Mutating a minibinder against an Ignavibacteria SnoaL-like protein

The starting design was a 73-residue minibinder, mostly helical with one short strand, and it had no reliable modelled position on its target, a SnoaL-like domain-containing protein from Ignavibacteria. All structures and outcomes here were computed, and none was confirmed by experiment.

Target sequence (possibly one domain of the protein): MKNLIISFSVLCLFLSYSANTFAGDKEDVLALVSKNIDSFNKQDYKTYISNFVDDNTEFPYVVSPLRHDATMWKNFIEGTASLAYVNYHQQDEQVQLYNGNTAVVTAYFKFTWMEKGGMMNYQTGRASMVLVKQSGKWMVAHMHFSKMFD

Starting binder: MLKFDSAEEVYAFLMDVYFHFKLPGGSGSMSLDEFKKLIKDDPKKLKPIIKRELKKDKGDVDDEVDKLFDKLK

Structure prediction before any mutation:
């Protein structure tokens, strides 16, 4: 009787906890997306990399193959670190949540960057991000960026 | 809080805001020298535009914008 009562109480807490996790997930996903953008714009690559799962992938904005290994990560960070200025902004974010542990975020983006030598460039487009929840923390699993048709 | 380590960083930031206003879609580019000329030719026009565009994204930063333009004098 005593062990059974304790077991039911623990089960009710788990069920309640799981339901509450779903209720806050959209805000938590958007908070991670915002942190990821902020770290990129500050060129804080330690924080930026920490937002990603180990086996993450990306189709980057520039014409490049799928980024999927440590060498491509290194080349991306070195390339971006060589820029005098970066600023990524996105708007009209939509969040789709699945199974309490997977999210898709879609948005329209504007990205500006300055090359050494003072040439400022900008581009607009569409962004898709896939996030997964690991040990209670949302992390980026995949990103895809494409150009806006003009 | 807006923080910059050099005049080049201030110019880069102002160019970025200008692009968001003047080139809201598509793509483009501009050199630093071209932008410096734009500021010199029409400084009274540019500051209010910068303030308006920054309010959309960062809230009320008018004092910080005034300080930035003062640094460029």
């Amino acid at each position: 009787m005593k062990n059974l009562i304790i077991s039911f109480s623990v089960l009710c807490l788990f069920l309640s906890y799981s339901a509450n996790t779903f209720a806050g997930d959209k805000e938590d996903v958007l908070a991670l997306v915002s942190k990821n953008i902020d770290s990129f714009n500050k060129q804080d690559y330690k924080t930026y990399i920490s937002n990603f799962v180990d086996d993450n992938t990306e189709f980057p904005y520039v014409v490049s193959p799928l980024r999927h290994d440590a060498t491509m990560w290194k080349n991306f960070i070195e390339g971006t670190a060589s820029l005098a200025y970066v600023n990524y902004h996105q708007q009209d974010e939509q969040v789709q949540l699945y199974n309490g542990n997977t999210a898709v975020v879609t948005a329209y983006f504007k990205f500006t960057w300055m090359e050494k030598g003072g040439m400022m460039n900008y581009q607009t487009g569409r962004a898709s991000m896939v996030l997964v929840k690991q040990s209670g923390k949302w992390m980026v699993a995949h990103m895809h960026f494409s150009k806006m048709f003009d | 809080m807006l923080k910059f380590d050099s005049a080049e960083e201030v110019y880069a930031f102002l160019m970025d805001v200008y692009f968001h206003f003047k080139l809201p879609g598509g793509s483009g580019s501009m050199s630093l020298d071209e932008f410096k000329k734009l500021i010199k030719d029409d400084p009274k026009k540019l500051k209010p535009i910068i303030k308006r565009e920054l309010k959309k994204d960062k809230g009320d930063v008018d004092d910080e914008v005034d300080k930035l333009f003062d640094k460029l004098k």

Every mutation was in the binder. Each design was built on and compared with the best one so far, which I call the baseline.

1. For E8Q+F19Y, the predicted change in binding was a decrease. Both sites were in the first helix, where one mutation removed a negative charge and the other added a hydroxyl to an aromatic ring. The binder had no dependable placement before or after, so contacts could not explain the drop. The start remained the baseline.

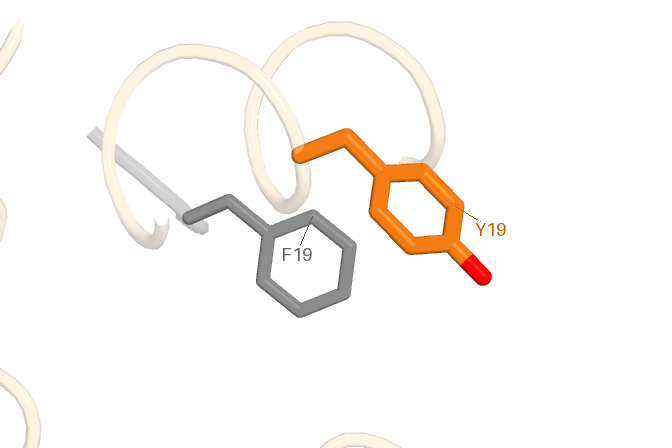
F19Y with the old binder laid onto the new pose, the old side chain gray and the new one orange; target residues, blue in these close-ups, are too distant to be drawn here. Here and below, any dashes link polar atoms that lie close in one sampled model; the text follows the consensus of the predictions, so the two can differ.

2. Grafting S27Y+S31T onto the baseline loosened its predicted grip. Two small serines in the strand became a bulky aromatic and a branched threonine. Both replacements generally suit strands, but the binder still did not settle on the target, leaving no contacts to interpret. Neither was kept.

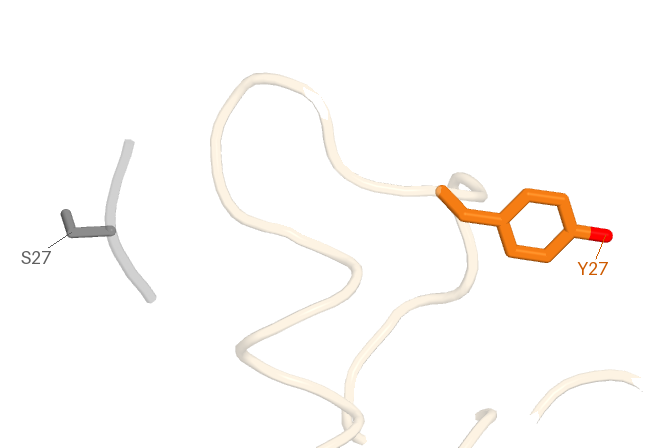
S27Y with the old binder laid onto the new pose and no target residue near enough to draw.

3. With M15F+F19A, the predicted affinity rose. The previously unplaced binder now docked its first helix against the target's strands. F15 lay against target T112, M120, N121 and Y122, while A19 nestled against Y122. A rigid ring at 15 plausibly covered this patch well, and shrinking residue 19 may have let the helix approach, though their effects could not be separated. This became the baseline.

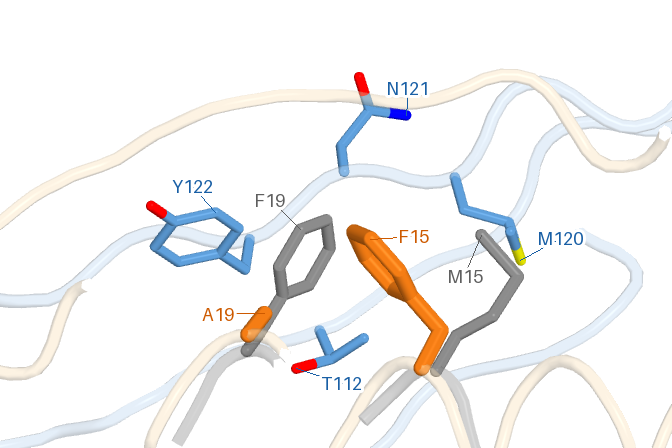
M15F+F19A with the old binder laid onto the new pose, beside target T112, M120, N121 and Y122.

4. A12Q+F35P gave a large decrease in predicted binding. A12 in the first helix had rested on target Y85 and M114, and F35 in the second helix on target M120. Afterwards the binder could not be placed reliably. Glutamine may have been too long and polar for alanine's spot, while proline removed a hydrophobic ring and tends to disrupt helices. Both were discarded.

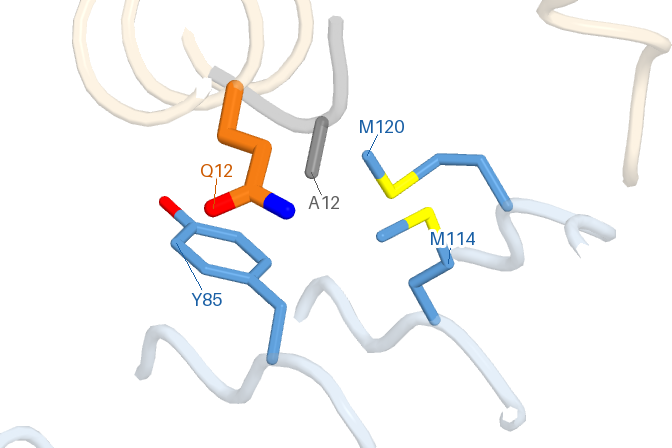
A12Q with target Y85, M114 and M120.

5. Adding L23W+L32K greatly weakened the modelled hold on the target. L23, in the loop after the first helix, had leaned on target Y122, and L32 in the second helix had made a backbone-to-backbone hydrogen bond with target G118. The variant had no trustworthy docking. Tryptophan may have been too bulky, or lysine's charge unwelcome near the target's methionines. The baseline stood.

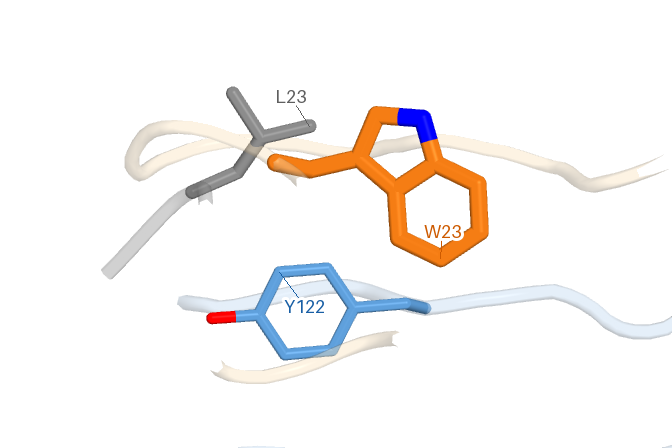
L23W with target Y122.

6. With E8Y+H20Y+M30V, the expected affinity fell. In the first helix, E8 had touched target M114 and H20 had touched target K110, while strand residue M30 had paired its backbone with target M120. The docking became uncertain. Valine can make the same backbone bond, so side-chain fit seemed the likelier problem, but no single mutation could be blamed. None was kept.

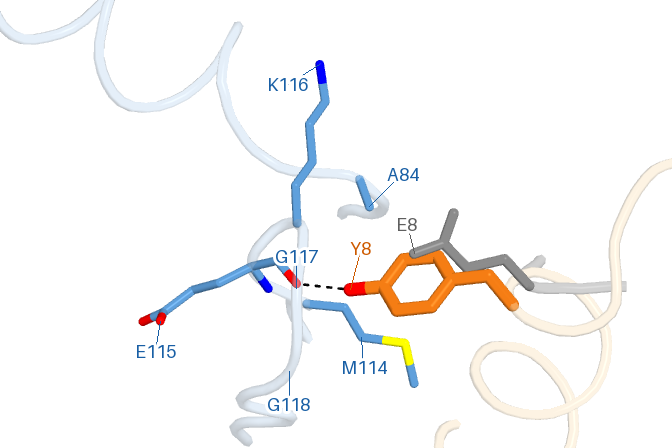
E8Y with target A84 and the stretch from M114 to G118.

7. The computed change in binding for E9V+L32V was an increase. E9 in the first helix had only grazed target Y85, whereas V9 sat against target A84. V32 leaned on target M120 in place of the backbone bond L32 had made to target G118, and binder S29 lost contact with target M119. Compact hydrophobic side chains apparently suited these nonpolar neighbours. Both mutations joined the baseline.

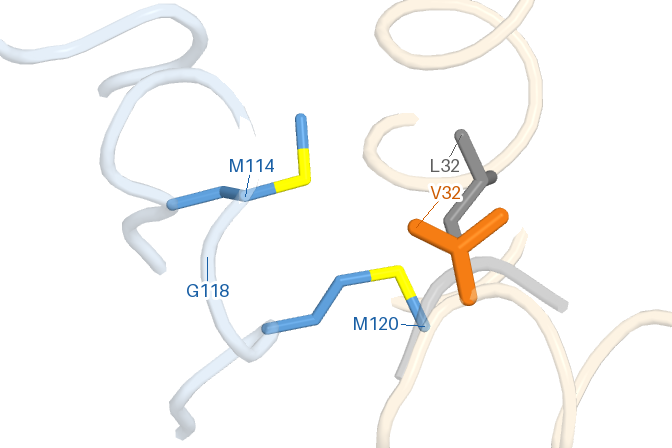
L32V with target M114, G118 and M120.

8. Putting A12L+F15V+S27L onto the baseline sharply loosened its predicted grip. A12 had fitted against target Y85, M114 and M120, F15 had covered the patch from target T112 to Y122, and S27 had touched target Q123. No credible pose survived. Leucine could have crowded position 12 while valine left position 15 underfilled. All three were dropped.

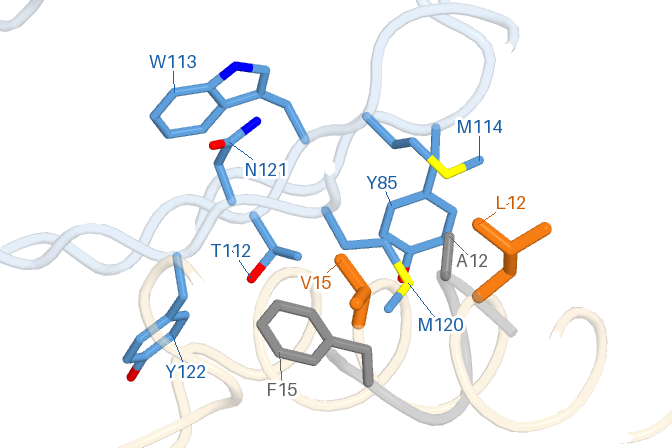
A12L+F15V with the variant laid onto the earlier design's pose, near target Y85, T112, M114, M120 and Y122.

9. With A12F+F15A, the modelled affinity fell steeply. This effectively moved the ring one helical turn, from the target's T112, M120, N121 and Y122 patch to the spot beside target Y85 and M114. The binder again lost its defined position. The surface seemed to need the small and large residues in their existing order, and the baseline was unchanged.

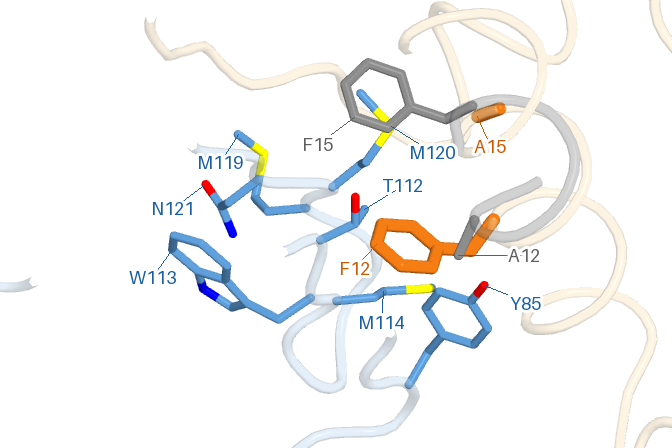
A12F+F15A with target Y85, T112, M114, M120 and N121.

10. For L23F+K73L, predicted binding increased. Loop residue 23 kept its contact with target Y122, although its backbone hydrogen bond to that residue disappeared. The C-terminal residue 73 made no lasting target contact in either form. Ring-against-ring packing was a reasonable explanation, with phenylalanine more compact than the tryptophan in design 5, but an indirect effect of K73L remained possible. Both were carried forward.

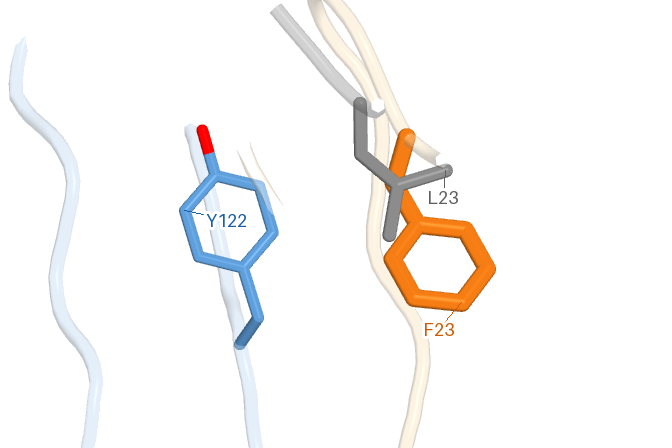
L23F with target Y122.

11. Grafting on A12S+H20F loosened the computed grip considerably. S12 still met target Y85 but lost alanine's contact with target M114. H20 had lain against target K110 and Y122, whereas F20 only brushed Y122. Binder G25 also lost its backbone hydrogen bond to target T124. Polarity may have been misplaced twice, with a hydroxyl beside a methionine and a nonpolar ring beside a lysine. Neither was retained.

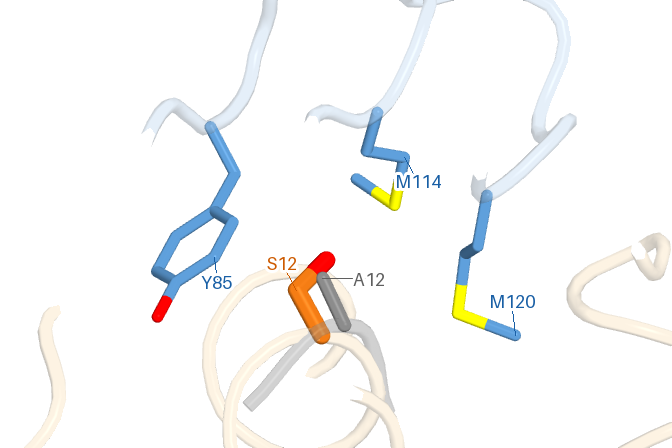
A12S with target Y85, M114 and M120.

12. With Y18A+H20D, the predicted affinity stayed about where it was. Position 18 in the first helix had no stable target contact either way. D20 traded histidine's packing for a salt bridge to target K110, which binder D16 also engaged through a salt bridge and a backbone hydrogen bond. However, F23 moved from target Y122 to H89, and the bond from G25 to target T124 was lost. Gains and losses may have cancelled, and the baseline stayed.

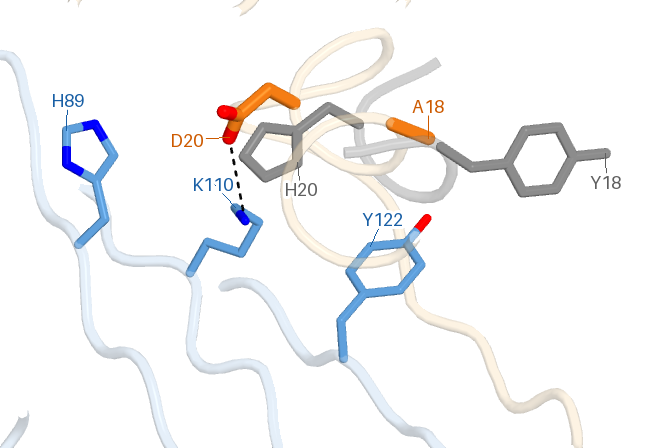
Y18A+H20D with target H89, K110 and Y122.

13. S29Q+S31I produced a large drop in predicted binding. In the strand, S29 had sat against target N121, but Q29 found no consistent partner. S31 had skimmed target G118 to M120, while I31 landed on target Y122 as the whole pose shifted. Binder E8, Y11 and F13 picked up target G118, M120 and Y85 respectively, but F15 lost target N121, F23 lost Y122 and G25 lost T124. The larger side chains probably disturbed the strand's alignment, and both were discarded.

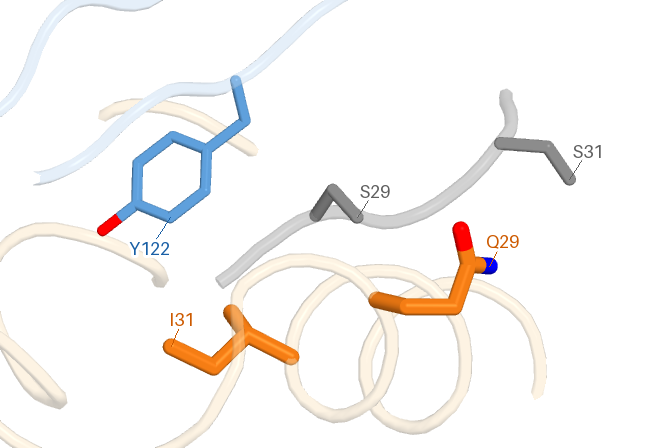
S29Q+S31I with the old binder laid onto the new pose, beside target Y122.

14. Adding F15Y+H20D+S27E weakened the baseline's predicted grip. Y15 kept target T112, M120 and N121 but lost Y122. D20 formed a salt bridge with target K110 and a hydrogen bond with Y122. E27 retained serine's contact with target Q123, adding a hydrogen bond to target Y61 and a salt bridge to K147. The extra polar contacts did not add up to a gain, perhaps because the new hydroxyl at 15 upset a central fit. The set was not kept.

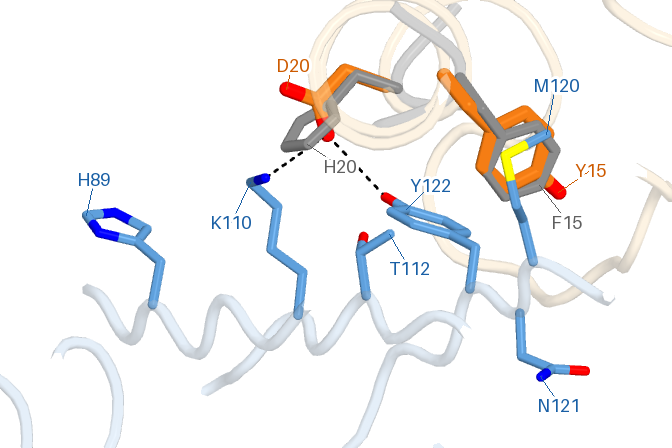
F15Y+H20D with target K110, T112, M120, N121 and Y122.

15. With H20F+S27L, the expected affinity fell. F20 again gave up target K110 and made only glancing contact with Y122, and G25 again lost its bond to target T124. L27 reached target Y61 as well as Q123, and binder D16 bonded to target K110, apparently without making up the difference. The milder drop than in design 11 hinted that A12S had been costly there, though S27L clouded the comparison. The baseline held.

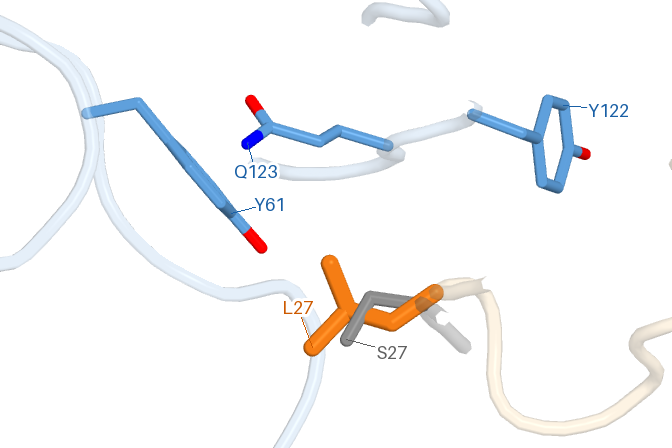
S27L with target Y61, Y122 and Q123.

16. The modelled change in binding for D5K+K22L+P48K was an increase. These sites lay in the N-terminal loop, first helix and third helix, and none held a steady contact with the target before or after. H20 even lost target K110, and G25 lost its bond to target T124. The contacts did not explain the gain, though replacing a helical proline might have steadied the fold. All three entered the baseline.

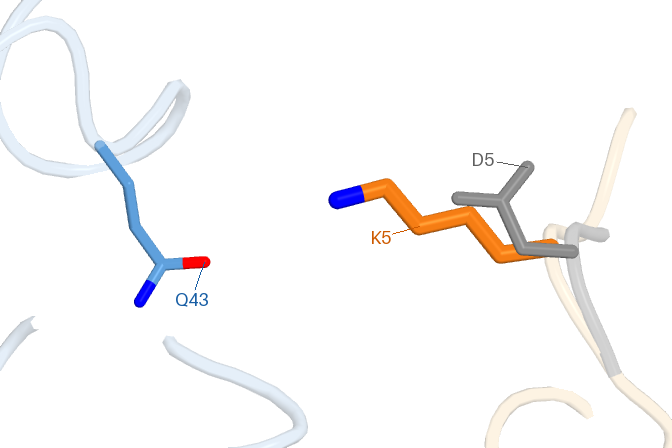
D5K with target Q43.

17. Grafting V10A+H20D onto the baseline improved its predicted grip. Position 10 in the first helix stayed out of regular contact with the target. H20 had by now only a faint contact with target Y122, whereas D20 hydrogen-bonded to it and formed a salt bridge with target K110. A carboxylate suited those partners, but H20D had also appeared in the neutral design 12 and the weaker design 14, so any benefit may have depended on its companions. Both mutations were kept.

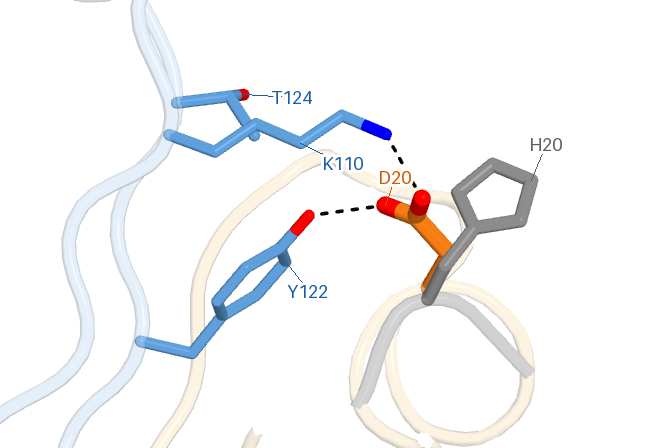
H20D with target K110, Y122 and T124.

Design 17 was the best overall, with far better predicted binding than the start and a confidently modelled interface. It carried D5K+E9V+V10A+M15F+F19A+H20D+K22L+L23F+L32V+P48K+K73L.

Final binder: MLKFKSAEVAYAFLFDVYADFLFPGGSGSMSVDEFKKLIKDDPKKLKKIIKRELKKDKGDVDDEVDKLFDKLL

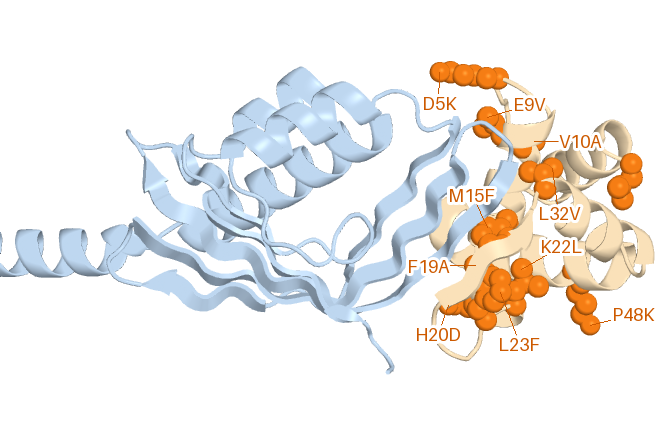
The whole final complex, with the target pale blue, the binder pale orange and the side chains that differ from the start as orange spheres.

The predictions favored a binder that laid a helix across the target's strands and paired its own strand with their edge. On the helix, they favored phenylalanine at 15 against target T112, M120, N121 and Y122, flanked by alanine at 12 against target Y85 and M114 and alanine at 19 against Y122. Acidic residues supplied the polar contacts, with D16 hydrogen-bonding to target Y85, N87 and T112, and D20 engaging target K110 and Y122. Hydrophobic side chains completed the cover, with F23 on target Y122 and both V32 and F35 on target M120.

Along the edge, the favored interactions came mainly from the backbone: binder G26, G28, M30 and V32 bonded to target T124, Y122, M120 and G118 respectively. Small serines fitted between them, S27 against target Q123 and S29 hydrogen-bonded to target N121.

Since mutations always came in groups, the warnings apply to combinations. The predictions disfavored designs that enlarged A12 or made it polar, replaced F15, put phenylalanine or tyrosine at 20, or bulked up the strand serines at 27, 29 and 31. Designs with tryptophan at 23 plus lysine at 32, or with proline at 35, also fared poorly. Keeping the close fit around target M120 and Y122 appeared to matter more than collecting extra contacts at the rim.